A helical minibinder against a ThuA-like domain

An exposed tryptophan, its broad indole ring offered from a strand, is the most distinctive residue of this site on a ThuA-like domain-containing protein from the Terrabacteria group. Its partner here is a helical minibinder of 90 residues. Structures and outcomes alike come from computation, with no assay behind them.

The target sequence is: MSTIMKILLISGGNHPFEKTTPILEKLFYENQKKVKVTESAKELESKNFDFDLIVLNTLRQKSYKNDFTNNQQKGLKKLISEGVGLVSIHIAAASCPDWKEMKIITGGGWVTNGKSWHPPIGWFKVKINDKNHPIVEGVTEFWTYDECYCDLDYKDNNHTFISGSVDNKIMPIGWSSKYGKGIVSNISLGHSDTGQNHPMFQKLILNSLNFVYKK

The starting binder is: GLSPEEQEEEDEKRREAQRNYALDVMAEAVRKNLPKYSEEEVEERAEKLVDEVDDLMEEEEVDTSDHEEFIKALMKFAKEKGKELKKEAQ

In silico complex, binder last:
Amino acid sequence: MSTIMKILLISGGNHPFEKTTPILEKLFYENQKKVKVTESAKELESKNFDFDLIVLNTLRQKSYKNDFTNNQQKGLKKLISEGVGLVSIHIAAASCPDWKEMKIITGGGWVTNGKSWHPPIGWFKVKINDKNHPIVEGVTEFWTYDECYCDLDYKDNNHTFISGSVDNKIMPIGWSSKYGKGIVSNISLGHSDTGQNHPMFQKLILNSLNFVYKK
Amino acid sequence: GLSPEEQEEEDEKRREAQRNYALDVMAEAVRKNLPKYSEEEVEERAEKLVDEVDDLMEEEEVDTSDHEEFIKALMKFAKEKGKELKKEAQ
């Protein structure tokens, strides 16, 4: 009997997650994955964690009363460092702004009240940095209607596979990374349903699942 | 404000972006519903489907300068075209 990939999809926060999370849930179901959607994220504290990987389609903030607790932060760190895969989508890495380890786990991301910025939501071209990266298999350069994040925090040992292009500036917006034994993919696309409905975005997500799953 | 020349350049970029998005959407619809097609056949069929959808958008007076209206219409027509492709495969 083949093993079915089990995904914990953590959702919620001050973004249109009510529009994007159903898209991911449907995508995973249609591709024979088991998915559990959670906003409470209580599973991060479980002694019997029964998922192969975690997908973050969420923004965790004290101001929105959904920040990860200290125990959930410890749980996330432990799970990923021990080999649970991680896919971080868009704004997710800006979660837990008082917990510096969050961006170390994801390999970087949006820096709130710092250098990071984006133009208004609009059309931009996503470029492929490394055609041989497994995450971009079957992915070509594409136009999308989304937020193009600029000047993200970025770990030196990241393996960038996609970049955004804004005003002739090319900015890394997708990379793979490692945290302990965990394999991590960060894709800083998918602000809303217009971005997450793009078939190239969805291929990047599915390829990321396979890439980080290999434990 | 934008000069007339700058507005025309912005409109051309938008139209290019929209066509590329539509081609990607239609190519995926073809792959999903006609899985025996080669990538060359997928690309060729997707081009024809995008041209058909462009005509439908014009006929239904979709405001393609409204990005969300364009994407909503595209996804609607892609679903309809997917049903036609599935019937063709039978």
């Amino acid at each position: 009997m083949s093993t079915i990939m089990k995904i914990l999809l953590i959702s919620g926060g001050n973004h249109p997650f009510e529009k994007t999370t159903p898209i991911l849930e449907k995508l995973f179901y249609e591709n024979q994955k088991k998915v559990k959607v959670t906003e409470s994220a209580k599973e991060l504290e479980s002694k019997n964690f029964d998922f192969d990987l975690i997908v973050l389609n969420t923004l965790r903030q004290k101001s929105y009363k959904n920040d990860f607790t200290n125990n959930q932060q410890k749980g996330l760190k432990k799970l990923i460092s021990e080999g649970v895969g991680l896919v971080s989508i868009h704004i997710a890495a800006a979660s837990c702004p008082d917990w510096k380890e969050m961006k170390i786990i994801t390999g970087g991301g949006w820096v709130t009240n710092g250098k990071s910025w984006h133009p208004p939501i609009g059309w931009f071209k996503v470029k492929i940095n490394d055609k041989n990266h497994p995450i971009v298999e079957g992915v070509t350069e594409f136009w999308t209607y989304d937020e193009c994040y600029c000047d993200l925090d970025y770990k030196d040992n990241n393996h960038t596979f996609i970049s955004g292009s804004v005003d002739n500036k090319i900015m890394p917006i997708g990379w793979s990374s490692k945290y302990g034994k965990g394999i991590v993919s960060n894709i800083s696309l998918g602000h809303s349903d217009t971005g997450q409905n793009h078939p190239m975005f969805q291929k990047l997500i599915l390829n990321s699942l396979n890439f980080v799953y290999k434990k | 404000g934008l000069s007339p020349e700058e507005q025309e350049e912005e409109d051309e970029k938008r139209r290019e972006a929209q066509r590329n998005y539509a081609l990607d959407v239609m190519a995926e619809a073809v792959r999903k519903n006609l899985p025996k097609y080669s990538e060359e056949e997928v690309e060729e069929r997707a081009e024809k489907l995008v041209d058909e959808v462009d005509d439908l958008m014009e006929e239904e007076e979709v405001d393609t300068s409204d990005h969300e209206e364009f994407i909503k219409a595209l996804m609607k027509f892609a679903k309809e075209k997917g049903k036609e492709l599935k019937k063709e495969a039978q």

The tryptophan is the target's W123. Nearby strands carry F142, W143, T144 and Y145, while T194, N197, P199, M200 and K203 lie in helices and H198 in a loop. The binder's first helix lays A17, Q18, N20 and Y21 against the two tryptophans and continues with D24, V25 and E28 along target residues 198 to 200. Its third helix contributes H67, F70, I71 and M75. Each step mutates the binder and is compared with the baseline, the best design up to that point.

The opening step is N20I, in the first helix, and the modelled interface is about as good as before. Isoleucine rests against the target's W143 just as asparagine does. Elsewhere the binder's Y21 reaches T144, while its D24 leaves M200 and its F70 leaves W123. Making this side chain nonpolar is evidently not enough for a gain, and the baseline keeps N20.

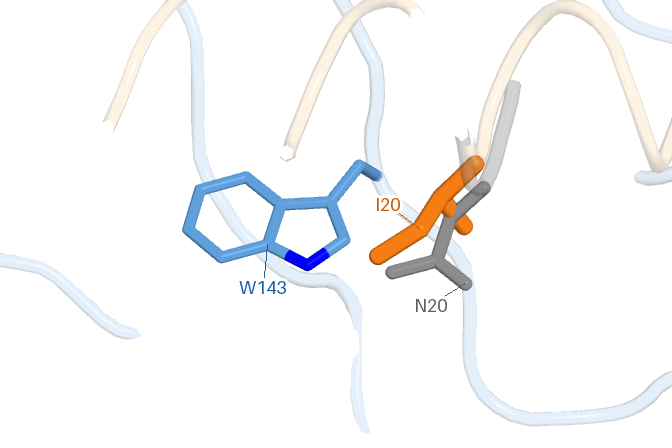
N20I beside the target's W143, with the old side chain in gray, the new one in orange and target residues in blue. Dashes in these pictures mark polar contacts in a single prediction; a bond that most other predictions lack is treated as absent in the text.

With R15K+M75Q, the modelled interface improves. Position 15, in the first helix, makes no lasting contact with either side chain. In the third helix, methionine lies against the target's N197, whereas glutamine only grazes T194, N197 and H198. The binder also repositions: its Y21 gains W143 but loses a hydrogen bond to the T194 backbone, and its D24 trades H198 and M200 for F142 and a hydrogen bond to the W143 backbone. An amide may suit this polar patch better than methionine, but neither mutation can be credited alone. Both enter the baseline.

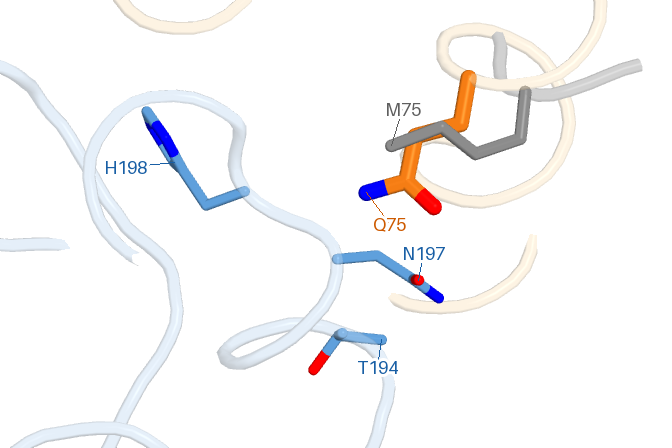
M75Q with the target's T194, N197 and H198.

Next comes E28W+R31M, in the first helix, and the modelled interface deteriorates sharply. The baseline's E28 lies against the target's P199 and M200 and forms a salt bridge with K203. Tryptophan keeps the nonpolar contacts but cannot pair with the lysine. R31 brushes the target's T140 and M200, and methionine has no regular partner. The lost salt bridge is a plausible cause, although the effects of the two mutations cannot be separated. Neither is kept.

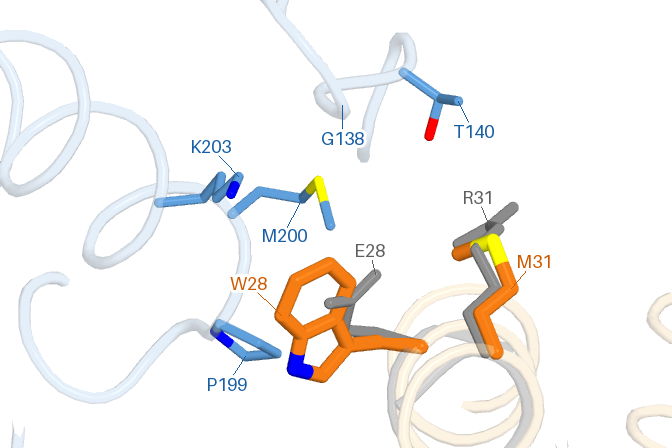
E28W+R31M with the target's T140, P199, M200 and K203.

The step M26F+H67S improves the modelled interface. Position 26, in the first helix, stays clear of the target, so any effect there is presumably indirect. In the third helix, serine does what histidine does, hydrogen bonding to the target's W123 and touching both W123 and Y145. The binder settles differently, with its E68 reaching Y145, its D24 returning to H198 and its R31 nearing the like-charged K203. The contacts that Y21 and D24 had gained with F142 and W143 disappear. A smaller residue at 67 may let the helix sit more comfortably, but F26 could also be responsible. The baseline takes both.

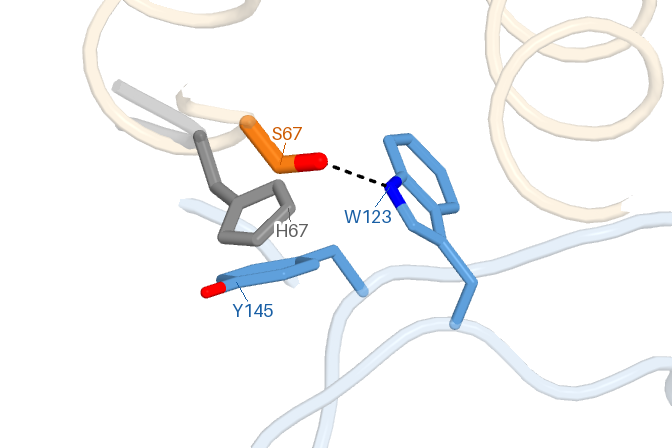
H67S with the target's W123 and Y145.

Y21F leaves the modelled interface essentially unchanged. Phenylalanine meets the target's W123 and H198 as tyrosine does. The tyrosine makes no hydrogen bond to the target in this baseline, which may be why its hydroxyl is not missed. Y21 stays.

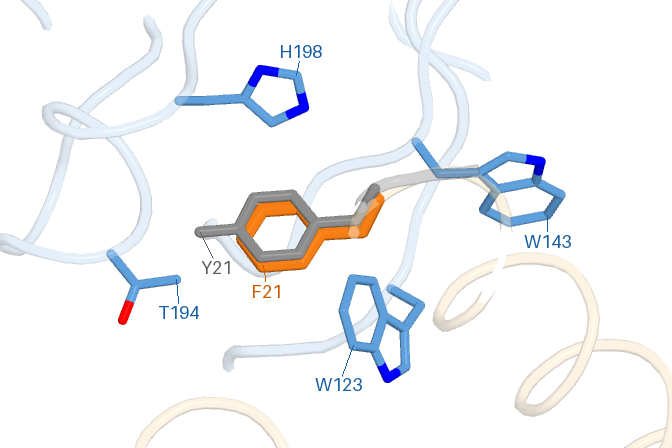
Y21F among the target's W123, W143, T194 and H198.

Under E16Y+S67T, the modelled interface deteriorates. Tyrosine at 16, in the first helix, touches the target's W143 as glutamate does. Threonine at 67 remains against W123 and Y145 but loses the hydrogen bond to W123, perhaps because its extra methyl group turns the hydroxyl away. The binder's D24 moves from H198 toward F142 and W143, its E28 gains M200, and its E68 leaves Y145. The missing bond may contribute, though E16Y cannot be ruled out, and the pair is dropped.

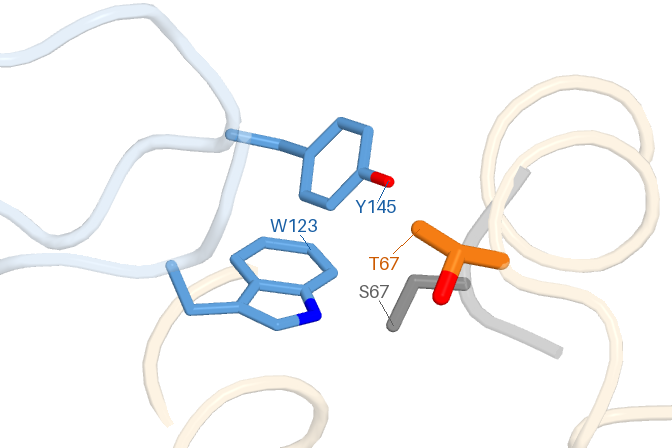
S67T with the target's W123 and Y145.

For S67Q+Q75Y, both in the third helix, the modelled interface holds level. Glutamine at 67 preserves the hydrogen bond to the target's W123 and the contacts with W123 and Y145, so a longer polar side chain can fit here. Tyrosine at 75 turns a glancing contact with N197 into a firm one and hydrogen bonds to its backbone. The binder's Y21 gains T144 and a bond to the T194 backbone, while its E68 loses Y145. The added hydrogen bonds bring no net benefit, and the baseline stands.

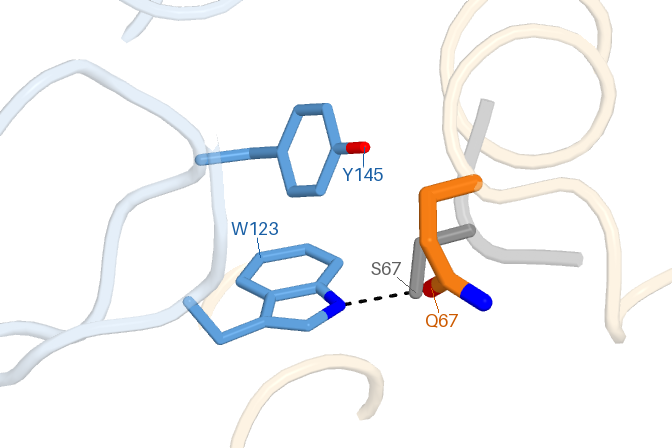
S67Q with the target's W123 and Y145.

When A17K+S67E is tried, the modelled interface deteriorates steeply. Lysine at 17 still touches the target's W123 and W143, and glutamate at 67 still hydrogen bonds to W123 and meets Y145. The binder's K72 even gains a salt bridge with the target's D193, though its D24 loses H198 and its E68 loses Y145. These contacts hardly explain so large a fall. A long, charged residue may fit poorly where alanine nestles against the tryptophans, or a carboxylate at 67 may be costly to shield from water. Both mutations are discarded.

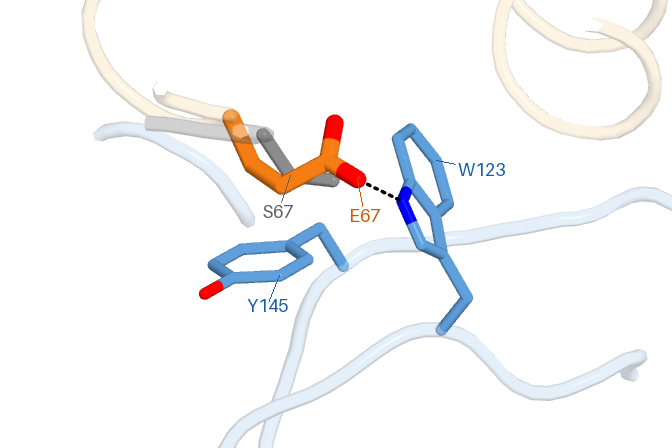
S67E with the target's W123 and Y145.

The combination R14Y+V25I, in the first helix, makes the modelled interface deteriorate. Tyrosine at 14 lies more fully against the target's W123 than arginine does, and isoleucine at 25 keeps valine's contact with P199. The binder's F70 regains W123, and its R31 moves away from K203. These changes look harmless or helpful, so the contacts leave the result unexplained. The baseline retains R14 and V25.

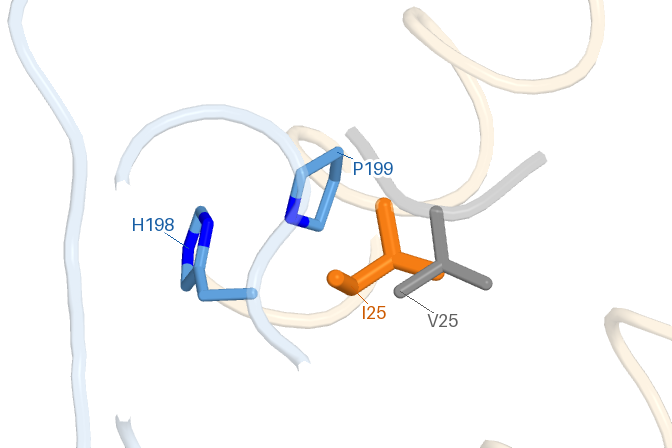
V25I with the target's H198 and P199.

N20Y is next, and the modelled interface improves. In the baseline, asparagine touches the target's W143 and hydrogen bonds to its backbone. Tyrosine gives up that bond but stays against the tryptophan, and the binder's neighbouring Y21 recovers its hydrogen bond to the T194 backbone. Since this mutation comes alone, the gain belongs to it. Isoleucine brought no benefit on an earlier baseline, which suggests that a broad aromatic ring suits W143 better than a compact aliphatic group. Y20 joins the baseline.

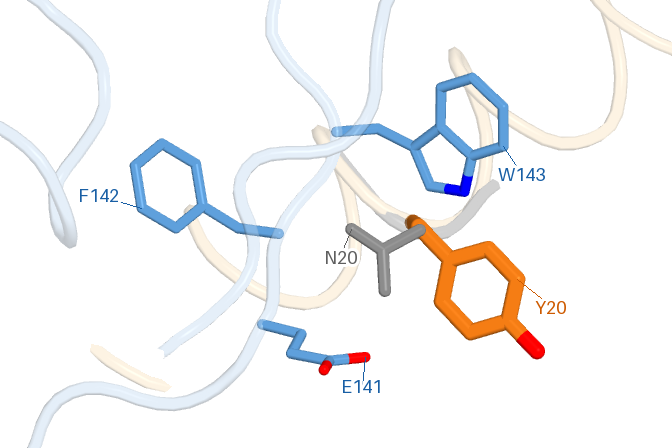
N20Y with the target's E141, F142 and W143.

The charge reversal E68K makes no appreciable difference to the modelled interface. Lysine, like glutamate, lies against the target's Y145 from the third helix. The contact probably depends on the methylene groups that both possess more than on the charge at the tip. E68 is retained.

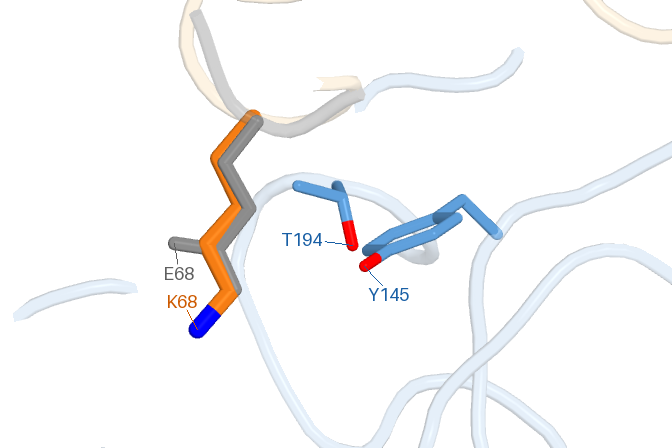
E68K with the target's Y145 and T194.

After K32R, the modelled interface is much the same. Lysine, in the first helix, only skims the target's E30, whereas arginine forms a salt bridge with it. An ion pair at the rim of an interface competes with water, which may be why this one adds nothing discernible. The baseline keeps K32.

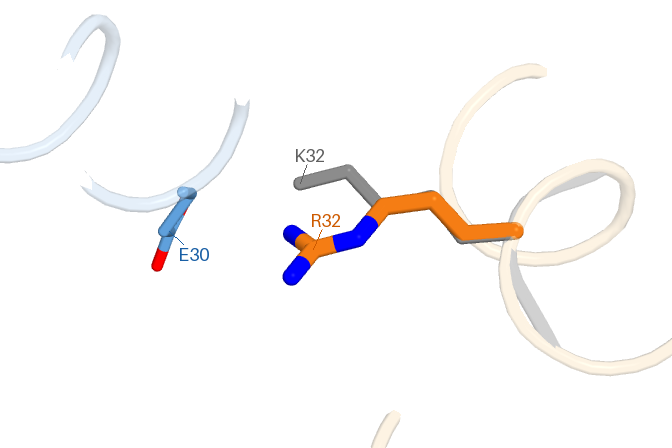
K32R with the target's E30.

With D24N+R31L, the modelled interface deteriorates severely. Aspartate at 24 sits against the target's H198 and M200, but asparagine keeps no consistent contact. Leucine at 31 removes the positive charge near K203 and finds no partner. The binder shifts as a whole, and its Q75 loses N197. Asparagine is nearly the shape of aspartate, so the carboxylate may help to locate the helix, but R31L could share the blame. Neither is carried forward.

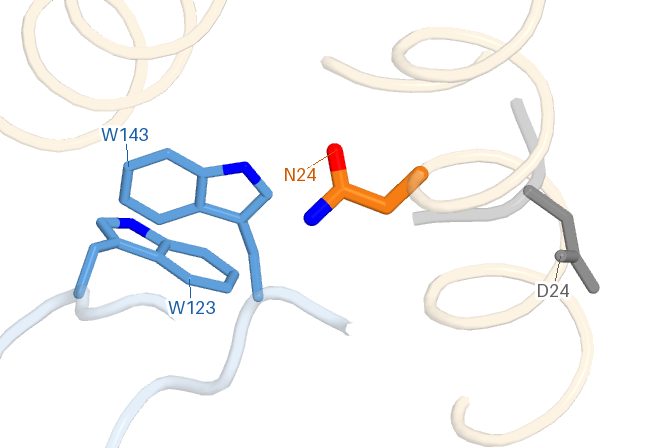
D24N with the target's W123 and W143, the old binder laid onto the new pose.

The step V25Y+R31E causes the modelled interface to deteriorate. Tyrosine at 25 still meets the target's P199. Glutamate at 31 might be expected to pair with K203, yet it makes only fleeting contact. The binder's D24 loses M200 and its Q75 loses N197, as might happen if the larger ring nudged the binder off this patch. That remains an inference from a double mutation, and the baseline is unchanged.

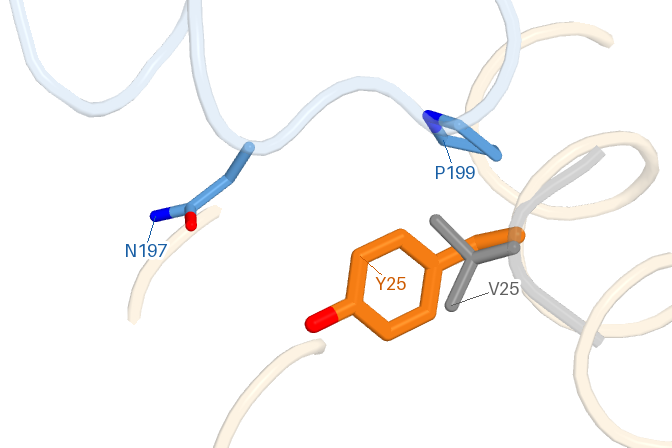
V25Y with the target's N197 and P199.

On introducing R14M+E68D, the modelled interface deteriorates. Arginine at 14 rests against the target's W123 in this baseline, and methionine scarcely reaches it. Aspartate at 68 likewise keeps only a faint contact with Y145. The binder's Y21 loses its bond to the T194 backbone and its Q75 loses N197. Since lysine is tolerated at 68, shortening the side chain may matter more than its charge, though the loss at 14 could count as much. Both mutations are set aside.

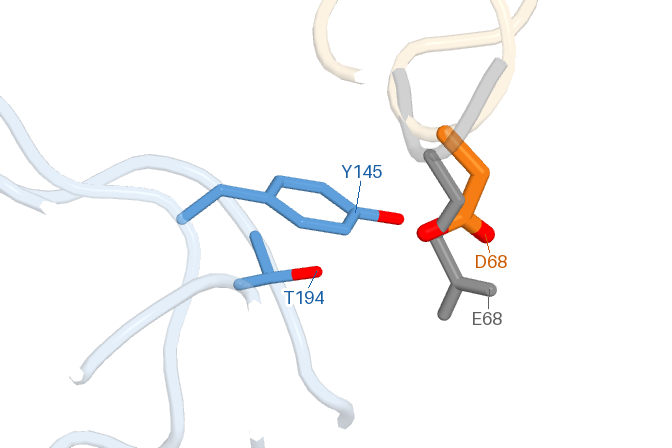
E68D with the target's Y145 and T194.

The best design overall carries R15K+N20Y+M26F+H67S+M75Q. Its modelled interface is greatly improved over the start and is predicted with confidence, though whether it really binds is unknown.

Its sequence is: GLSPEEQEEEDEKRKEAQRYYALDVFAEAVRKNLPKYSEEEVEERAEKLVDEVDDLMEEEEVDTSDSEEFIKALQKFAKEKGKELKKEAQ

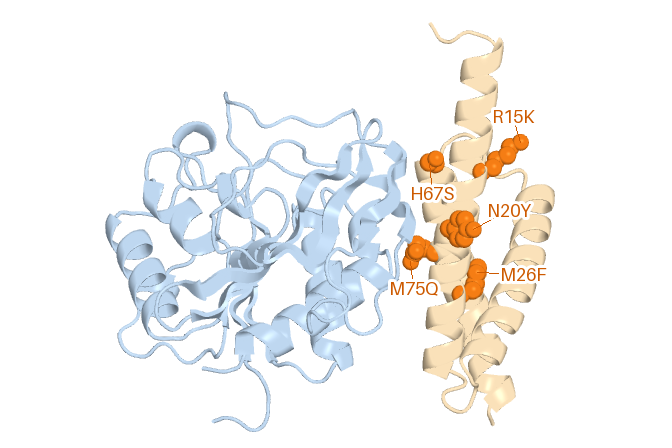
The final complex, with the target in pale blue, the binder in pale orange and the side chains that differ from the start as orange spheres.

The predictions favor a binder that covers the target's W123 and W143 with its first helix, using a small residue at 17, tyrosine at 20 and an aromatic ring at 21, flanked by K13, R14 and Q18. Further along, they favor aspartate at 24 against the target's H198 and M200, valine at 25 against P199, and glutamate at 28 paired with K203. From the third helix, they favor a neutral side chain at 67 that can hydrogen bond to W123, a long one of either charge at 68 against Y145, and isoleucine at 71 against W123, Y145 and T194. Glutamine serves at 75, beside N197.

The predictions argue against new charges at 17 and 67, threonine at 67, more bulk at 25, a shorter residue at 68, loss of the acids at 24 and 28, and replacement of the arginines at 14 and 31. All these warnings come from paired mutations, so each is provisional. An extra salt bridge or hydrogen bond at the rim does not by itself promise a better modelled interface.